The starting design is a nanobody modelled against RibD, a bacterial riboflavin biosynthesis protein.

Target sequence: MLGVMEDMLQYREYMAQALELARKGAGWVDPNPLVGAVVVSGGEVLATGYHDRYRGPHAERMAFDYADAHGIDLTGATVIDTLEPCCHVGSQPACTDLILAHGIARVVVGSVDPNPIVAGKGLRILEEAGVEVVRDVMREECDAINRHFFHYITTGKPYIVDGRRRAGESDSEYAVRRRELYATYAAVLAGTESDVPDESFAHFNGPVQAVGADEVVIGGHRPLLLEAGALACTDPDEWLSELGKRKIDGLIVESDEAFERLSMACQKD

Starting nanobody: QVQLQESGGGLVQAGGSLRLSCAASGSTGIIYGMGWYRQAPGKQREFVAISTLTGERYAGSVKGRFTISRDNAKNTVYLQMNSLEPEDTAVYYCNVIVKRQRYWGQGTQVTVSA

Predicted structure:
């Protein structure tokens, strides 16, 4: 009993590290999820990875590539993973395949795939192959960093982020929170003309820019700026669907009128 | 125990081709990964390619020139090496993972002359 509780405490500590890694991808990976991975053996972290950009390597692959490049043997190790390893085969091997091919003994997972048809398939593949699977470690925290991705993949529409100034929030407090939102989500529907932060937020680790293109450019720390007038003559539900087709998975909304209209559309069956 | 038998190395002129093979025998069960590493004199062993059950992965230095393939019925992995360069000169080692144990072949010499 004590050993199981000590193992779970260690898993949570490693998952917290994996979550910190996952957050480094914020703003760079959309419409892909944030993912972090830590590979451990004998109390030692052997390799780490995170999904660092749209169409970049998965977190698990980054960790395995590091180990391969440095001659680190991962046989018998534990993979700590903020999101269920992908079992989809495309032009690259599935992450479950790479886990098996490296001789991993255990996978510790935070979140599962939000699609109910495929949820848990990656974990079952690993279990059937003899890998121990520990589920739901820091599940709430792991789900929270991907709430926008989960909404997007299940509905086809952007997750609506409340970007309005809060009652009592100072200019400096709002500027900090606003910068964090802009660094995190793919697009913003600004509430007033020209109050989108410019490069004068030089302490930003990335530029904020206005983009009026027909195609969304998902460039990490640069959310697409959408004009509030675009919503005025459009059915909100159709508009959100069009944004989803353009791979906008999260939308910051900065006006009361737009927020109310878009929130009502989210409540439709 | 698992035994690995490599073959196909040799001397080739730059621009030429070689095909390596490696057969795994013994108590293997399912082999989830079969691959190749190489080691040039005075250098660390480096990854070349791996064949998993559903796909392949390559080192950047060989991508587009080398092709890995696998015959699961024979537990044999192949490395087709095209457009060989002098920098490809090394001892090539077969590698497999079986039941979370890593096994290495004895190596086969590949020499690419200018």
């Amino acid at each position: 009993m004590l050993g199981v509780m000590e193992d779970m405490l260690q898993y949570r500590e490693y998952m917290a590290q994996a979550l910190e890694l996952a957050r480094k991808g914020a703003g760079w990976v959309d419409p892909n999820p944030l993912v972090g991975a830590v590979v451990v053996s004998g109390g030692e972290v052997l390799a780490t990875g995170y999904h660092d950009r749209y169409r970049g390597p998965h977190a698990e692959r980054m960790a395995f590539d590091y180990a391969d490049a440095h001659g680190i043997d991962l046989t018998g190790a534990t993979v700590i993973d903020t999101l269920e390893p992908c079992c989809h085969v495309g032009s690259q091997p599935a992450c479950t395949d790479l886990i098996l091919a490296h001789g991993i003994a255990r996978v510790v997972v935070g979140s599962v795939d939000p699609n109910p048809i495929v949820a848990g398939k990656g974990l079952r593949i690993l279990e059937e192959a003899g890998v121990e699977v520990v589920r739901d470690v820091m599940r709430e925290e792991c789900d929270a960093i991907n709430r926008h991705f989960f909404h997007y993949i299940t509905t086809g529409k952007p997750y609506i982020v409340d970007g309005r100034r809060r009652a009592g929030e100072s200019d400096s407090e709002y500027a900090v929170r606003r910068r964090e939102l802009y660094a995190t989500y793919a697009a913003v529907l600004a509430g007033t003309e020209s109050d989108v932060p410019d490069e004068s937020f030089a302490h930003f680790n990335g530029p904020v820019q206005a983009v009026g293109a027909d195609e969304v450019v998902i460039g990490g720390h640069r959310p697409l700026l959408l004009e509030a007038g675009a919503l005025a003559c459009t059915d909100p539900d159709e508009w959100l669907s069009e944004l989803g087709k353009r791979k906008i998975d999260g939308l910051i909304v900065e006006s009361d009128e737009a927020f109310e209209r878009l929130s009502m559309a989210c409540q439709k069956d | 125990q698992v035994q690995l038998q490599e073959s196909g190395g040799g001397l080739v002129q730059a621009g030429g081709s070689l095909r390596l093979s490696c057969a795994a025998s013994g108590s293997t069960g399912i082999i989830y990964g079969m691959g190749w590493y190489r080691q040039a004199p005075g250098k660390q062993r480096e990854f070349v390619a791996i064949s998993t059950l559903t796909g392949e992965r390559y080192a950047g230095s060989v991508k587009g020139r080398f092709t890995i393939s696998r015959d699961n019925a024979k537990n044999t992995v192949y490395l087709q090496m095209n457009s060989l360069e002098p920098e490809d000169t090394a001892v090539y080692y077969c590698n497999v993972i079986v039941k979370r144990q890593r096994y290495w072949g004895q190596g086969t010499q590949v020499t690419v002359s200018a």

All structures and binding effects here come from computation, not experiment. Residues are numbered sequentially along each chain, not by an antibody scheme.

In the binder's CDR2, T52 and T54 hydrogen-bond to target D97, while R57 forms salt bridges with D65 and D68. Y32 in CDR1 rests against target L100 and A129, and framework F47 meets D68. In CDR3, I97 contacts target A101, R100 lies along G103 and A105, and R102 pairs with D73. This is the first working design, the one to which swaps are applied.

## Design 1

What does G55→A + R57→Y do in CDR2?

Prediction: Binding is weaker. Binder G55 only grazes target P93 and D97, whereas R57 pairs with two aspartates. Neutral tyrosine cannot make those salt bridges, but the variant has no reliable pose, so the cause stays open.

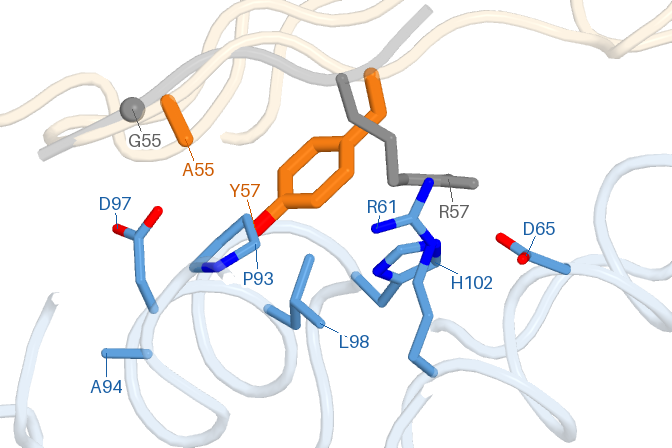
R57→Y and G55→A near target D65, P93 and D97, with old side chains gray, new ones orange and target residues blue. In every panel, a dashed line is a polar contact in that particular model; a bond that most other predictions lack is treated as absent in the text.

## Design 2

How does G33→K + R100→K + R102→M fare?

Prediction: Computed binding goes down, and the model cannot place the binder with confidence. Methionine lacks the charge that pairs binder R102 with target D73. Lysine at 33 also adds bulk near target A101, so either could contribute.

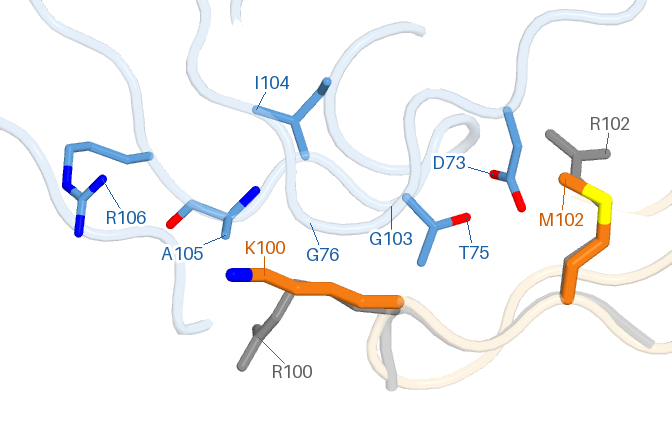
R100→K and R102→M beside target D73, G103 and A105.

## Design 3

What follows from Y58→D + R100→G?

Prediction: The predicted effect is negative. Binder Y58 has no lasting target contact, while glycine at 100 removes the side chain lying along target G103 and A105. That loss may matter, though no dependable pose confirms it.

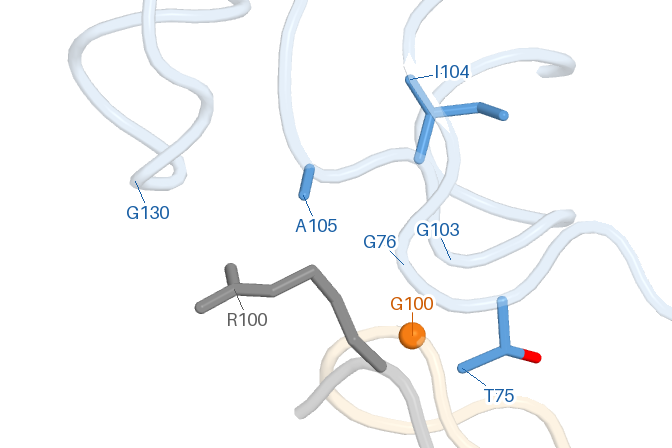
R100→G near target G103 and A105.

## Design 4

What happens with G33→F + T54→A + E56→I?

Prediction: This design is inferior by the score, with uncertain placement. Alanine lacks the hydroxyl that binder T54 can offer target D97. G33 and E56 only brush target A101 and P93, and the three effects cannot be separated.

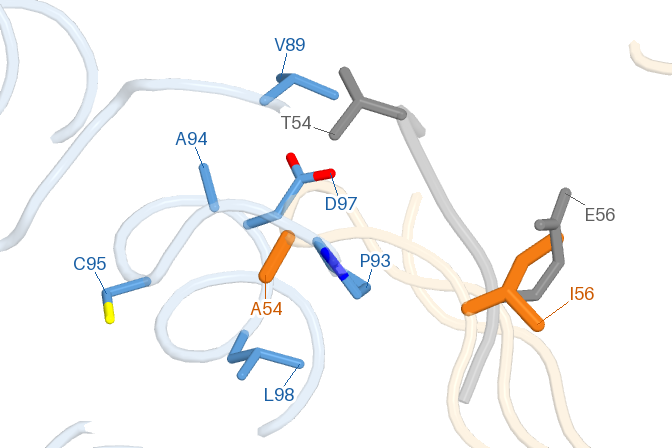
T54→A and E56→I near target V89, P93 and D97.

## Design 5

Does the conservative CDR3 set I97→V + K99→R + Q101→K change anything?

Prediction: Predicted binding is stronger. Binder V97 keeps the contact with target A101, R99 makes no stable contact, and K101 skims T75 as glutamine did. Binder R57 newly meets target R61, a like charge. These contacts do not explain the gain. This becomes the working design.

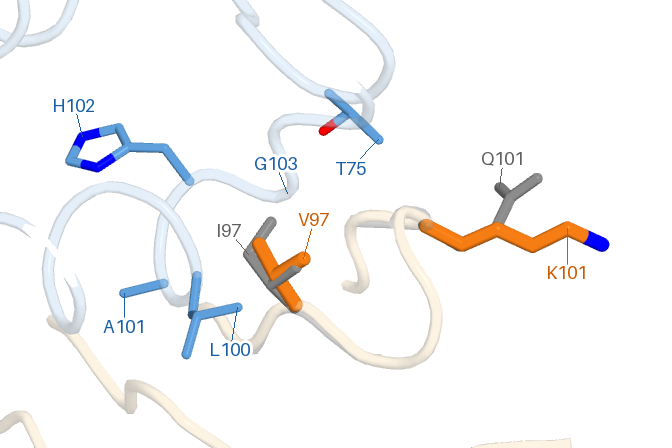
I97→V and Q101→K near target T75 and A101.

## Design 6

On this background, what does G29→F + G55→A + R57→Y do?

Prediction: Computed binding drops. Binder G29 has no regular target contact, and G55 just reaches P93. Tyrosine at 57 removes the like-charge pairing with target R61, but also the salt bridges to D65 and D68. As in design 1, no trustworthy pose emerges.

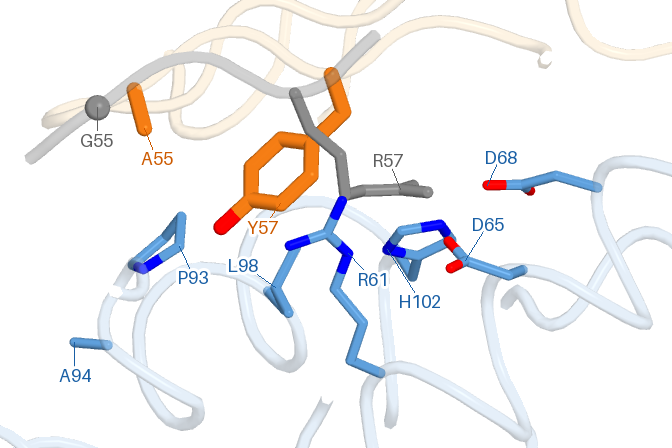
R57→Y and G55→A near target R61, D65, D68 and P93.

## Design 7

What about the larger side chains of G55→W + V97→R?

Prediction: Predicted binding is much weaker, and the pose is unresolved. Binder V97 makes a small nonpolar contact with target A101, where a long, charged arginine may fit poorly. Tryptophan could also crowd target P93.

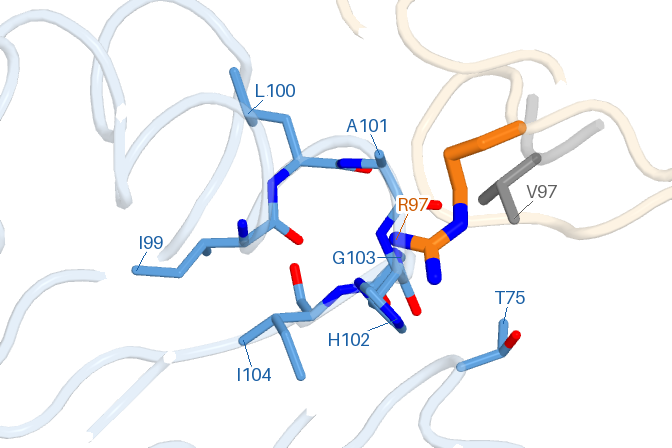
V97→R near target L100, A101 and G103.

## Design 8

How does G33→I + R100→G + R102→E compare?

Prediction: It is far inferior by the score, with no settled pose. Glutamate replaces binder R102's attraction to target D73 with a likely repulsion. The set also strips R100's side chain and adds a branched one near target A101.

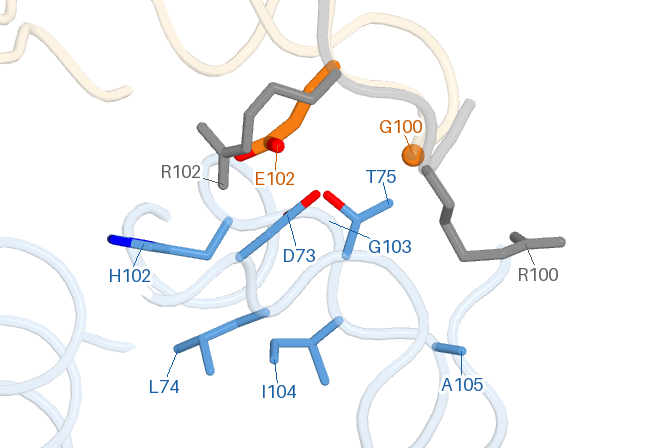
R100→G and R102→E near target D73, G103 and A105.

## Design 9

What comes of T52→G + R57→Y in CDR2?

Prediction: Computed binding goes up sharply, and the binder shifts. Y57 gives up arginine's salt bridges and its closeness to target R61, instead hydrogen-bonding to D97 and resting against L98 and H102. Position 52 touches the target only lightly before and after. In the framework, Y37 gains target D73, and F47 forms a backbone hydrogen bond with G71. Contacts with target V89, A101 and G103 by binder T54, V97 and R100, respectively, are lost.

Since Y57 also appears in designs 1 and 6, its value seems to depend on context. Glycine at 52 may make room for the new fit, though neither swap is tested alone. Both enter the working design.

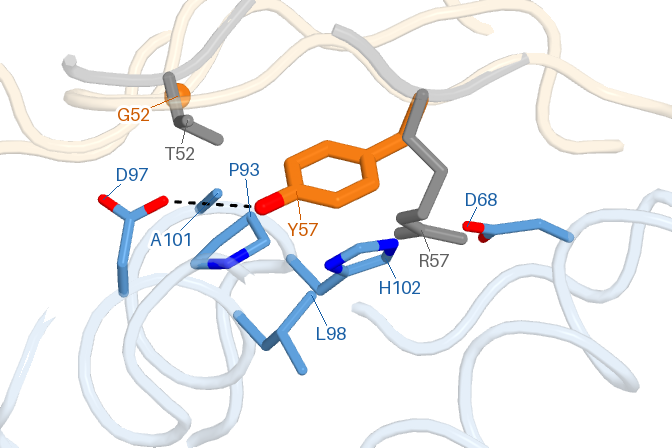
R57→Y and T52→G near target D97, L98, A101 and H102.

## Design 10

What does G55→A + A59→N + V98→I bring?

Prediction: The predicted effect is positive. Binder N59 sits against target G71, which alanine only brushed, and framework E46 joins it there. A55 grazes target P93, while I98 loses valine's faint contact with A129. A closer fit around G71 may explain the gain, but no swap is isolated. All three join the working design.

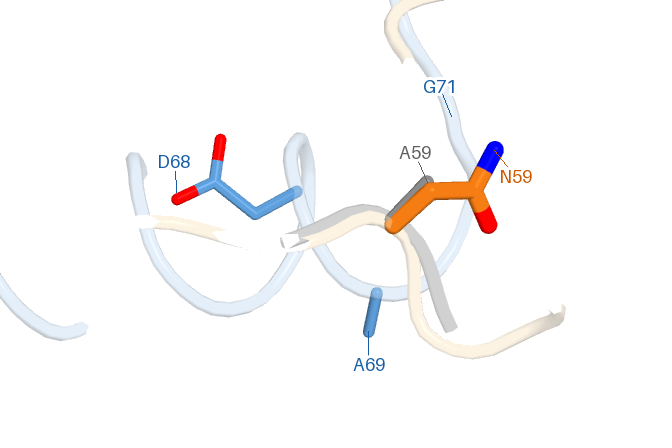
A59→N beside target D68, A69 and G71.

## Design 11

What is the effect of Y32→H + R99→P + R102→G?

Prediction: Computed binding falls steeply, with no credible pose. All three replaced residues make contacts: binder Y32 with target L100 and A129, R99 with A129 and the E128 backbone, and R102 now with T75 and G103. Smaller side chains probably surrender much of this, and proline may distort CDR3.

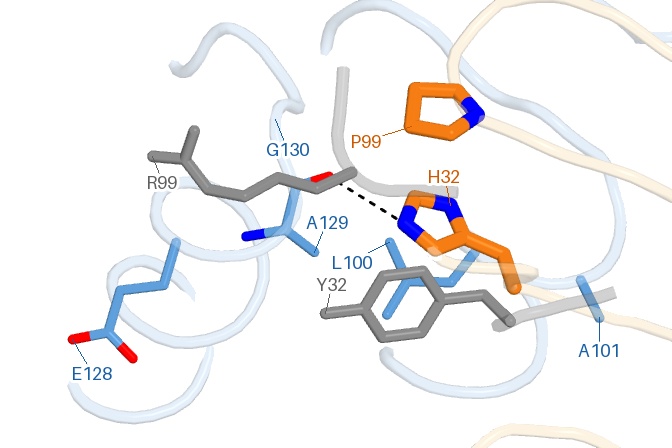
Y32→H and R99→P near target L100, E128 and A129.

## Design 12

Where does G52→L + R99→P + R100→K lead?

Prediction: The design is far inferior by the score. Binder L52 gains contact with target D97, and K100 keeps the backbone hydrogen bond to A129. P99, unable to donate a hydrogen bond, loses the one to E128. The binder shifts, and its Y37 leaves target D73 and T75. Bulk at 52 or the proline could be responsible.

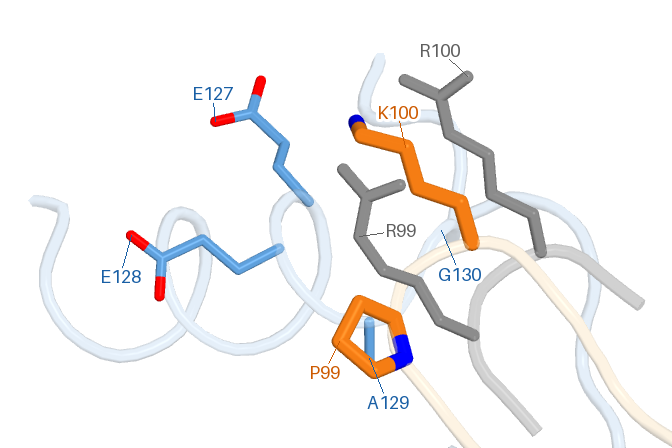
R100→K and R99→P near target E128, A129 and G130.

## Design 13

How does G52→R + A55→G + N95→E turn out?

Prediction: The predicted effect is strongly negative, and placement is unreliable. Arginine at 52 may overfill the space near target A101, consistent with design 12. Binder A55 and N95 make only glancing contacts with target P93 and T75, so their share is unclear.

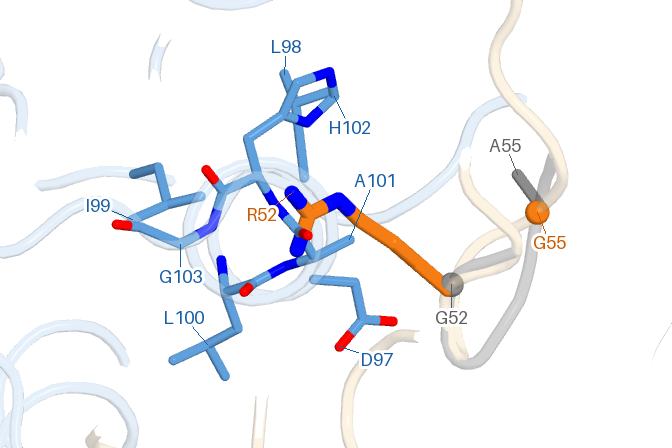
G52→R and A55→G near target D97, L98 and A101.

## Design 14

What does exchanging rings in Y32→W + Y57→H do?

Prediction: Modelled binding is much weaker. Binder W32 adds contacts with target G103 and V131 and a hydrogen bond to the A129 backbone. H57 bonds to D97 but leaves L98 and H102. The binder moves, taking Y37 from target D73 and T75 to D68 and breaking R45's salt bridge with D73. The local gains apparently cannot offset these losses.

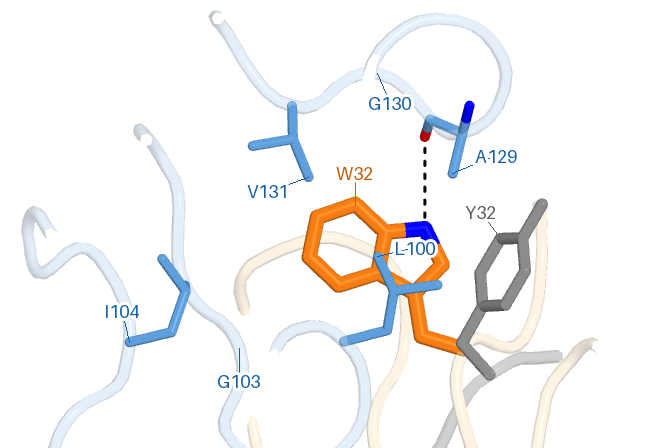
Y32→W near target L100, G103, A129 and V131.

## Design 15

What results from the more hydrophobic pair Y32→F + R100→L?

Prediction: Computed binding goes down by a wide margin. Binder F32 retains target L100 and A129, but L100 of the binder moves to A105, losing G130 and the backbone hydrogen bond to A129. Framework Y37 and R45 again leave target D73, suggesting that this anchor is sensitive to changes in the loops.

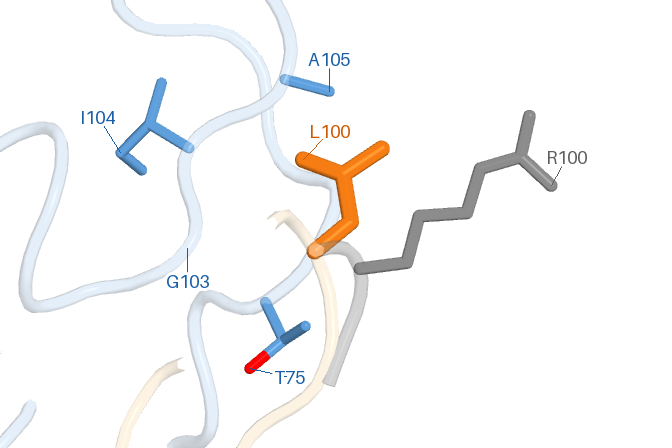
R100→L near target G103 and A105.

## What this target wants

The best overall is design 10, with a confidently modelled interface and much stronger predicted binding than the start. It carries T52→G + G55→A + R57→Y + A59→N + I97→V + V98→I + K99→R + Q101→K.

Final nanobody: QVQLQESGGGLVQAGGSLRLSCAASGSTGIIYGMGWYRQAPGKQREFVAISGLTAEYYNGSVKGRFTISRDNAKNTVYLQMNSLEPEDTAVYYCNVVIRRKRYWGQGTQVTVSA

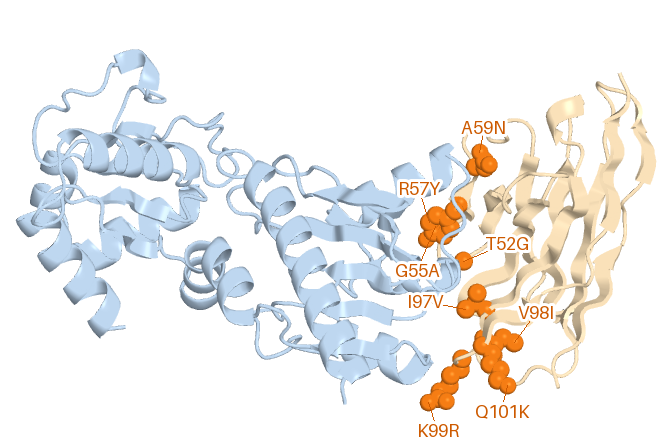
The final complex, with the target pale blue, the binder pale orange and side chains that differ from the start as orange spheres.

The predictions favor a broad interface shared by loops and framework. In CDR2, they favor tyrosine at 57 against target L98 and H102, together with glycine at 52. Polar T54 hydrogen-bonds to target D97, and nonpolar I50 covers A101 and H102.

Along the target's loop, binder E46, F47 and N59 gather around G71, positively charged R45 pairs with D73, and aromatic Y37 and W104 meet T75. On the other flank, the predictions favor keeping Y32 against target L100 and A129, a compact V97 by G103, and arginines at 99, 100 and 102, which reach E128 to G130, T75 and G103.

They disfavor sets with bulk at binder 33 or 52, arginine at 97, proline at 99, or replacements for R100 and R102, as well as shifts that pull the framework off target D73. Because every design combines swaps, these preferences at single positions remain inferences.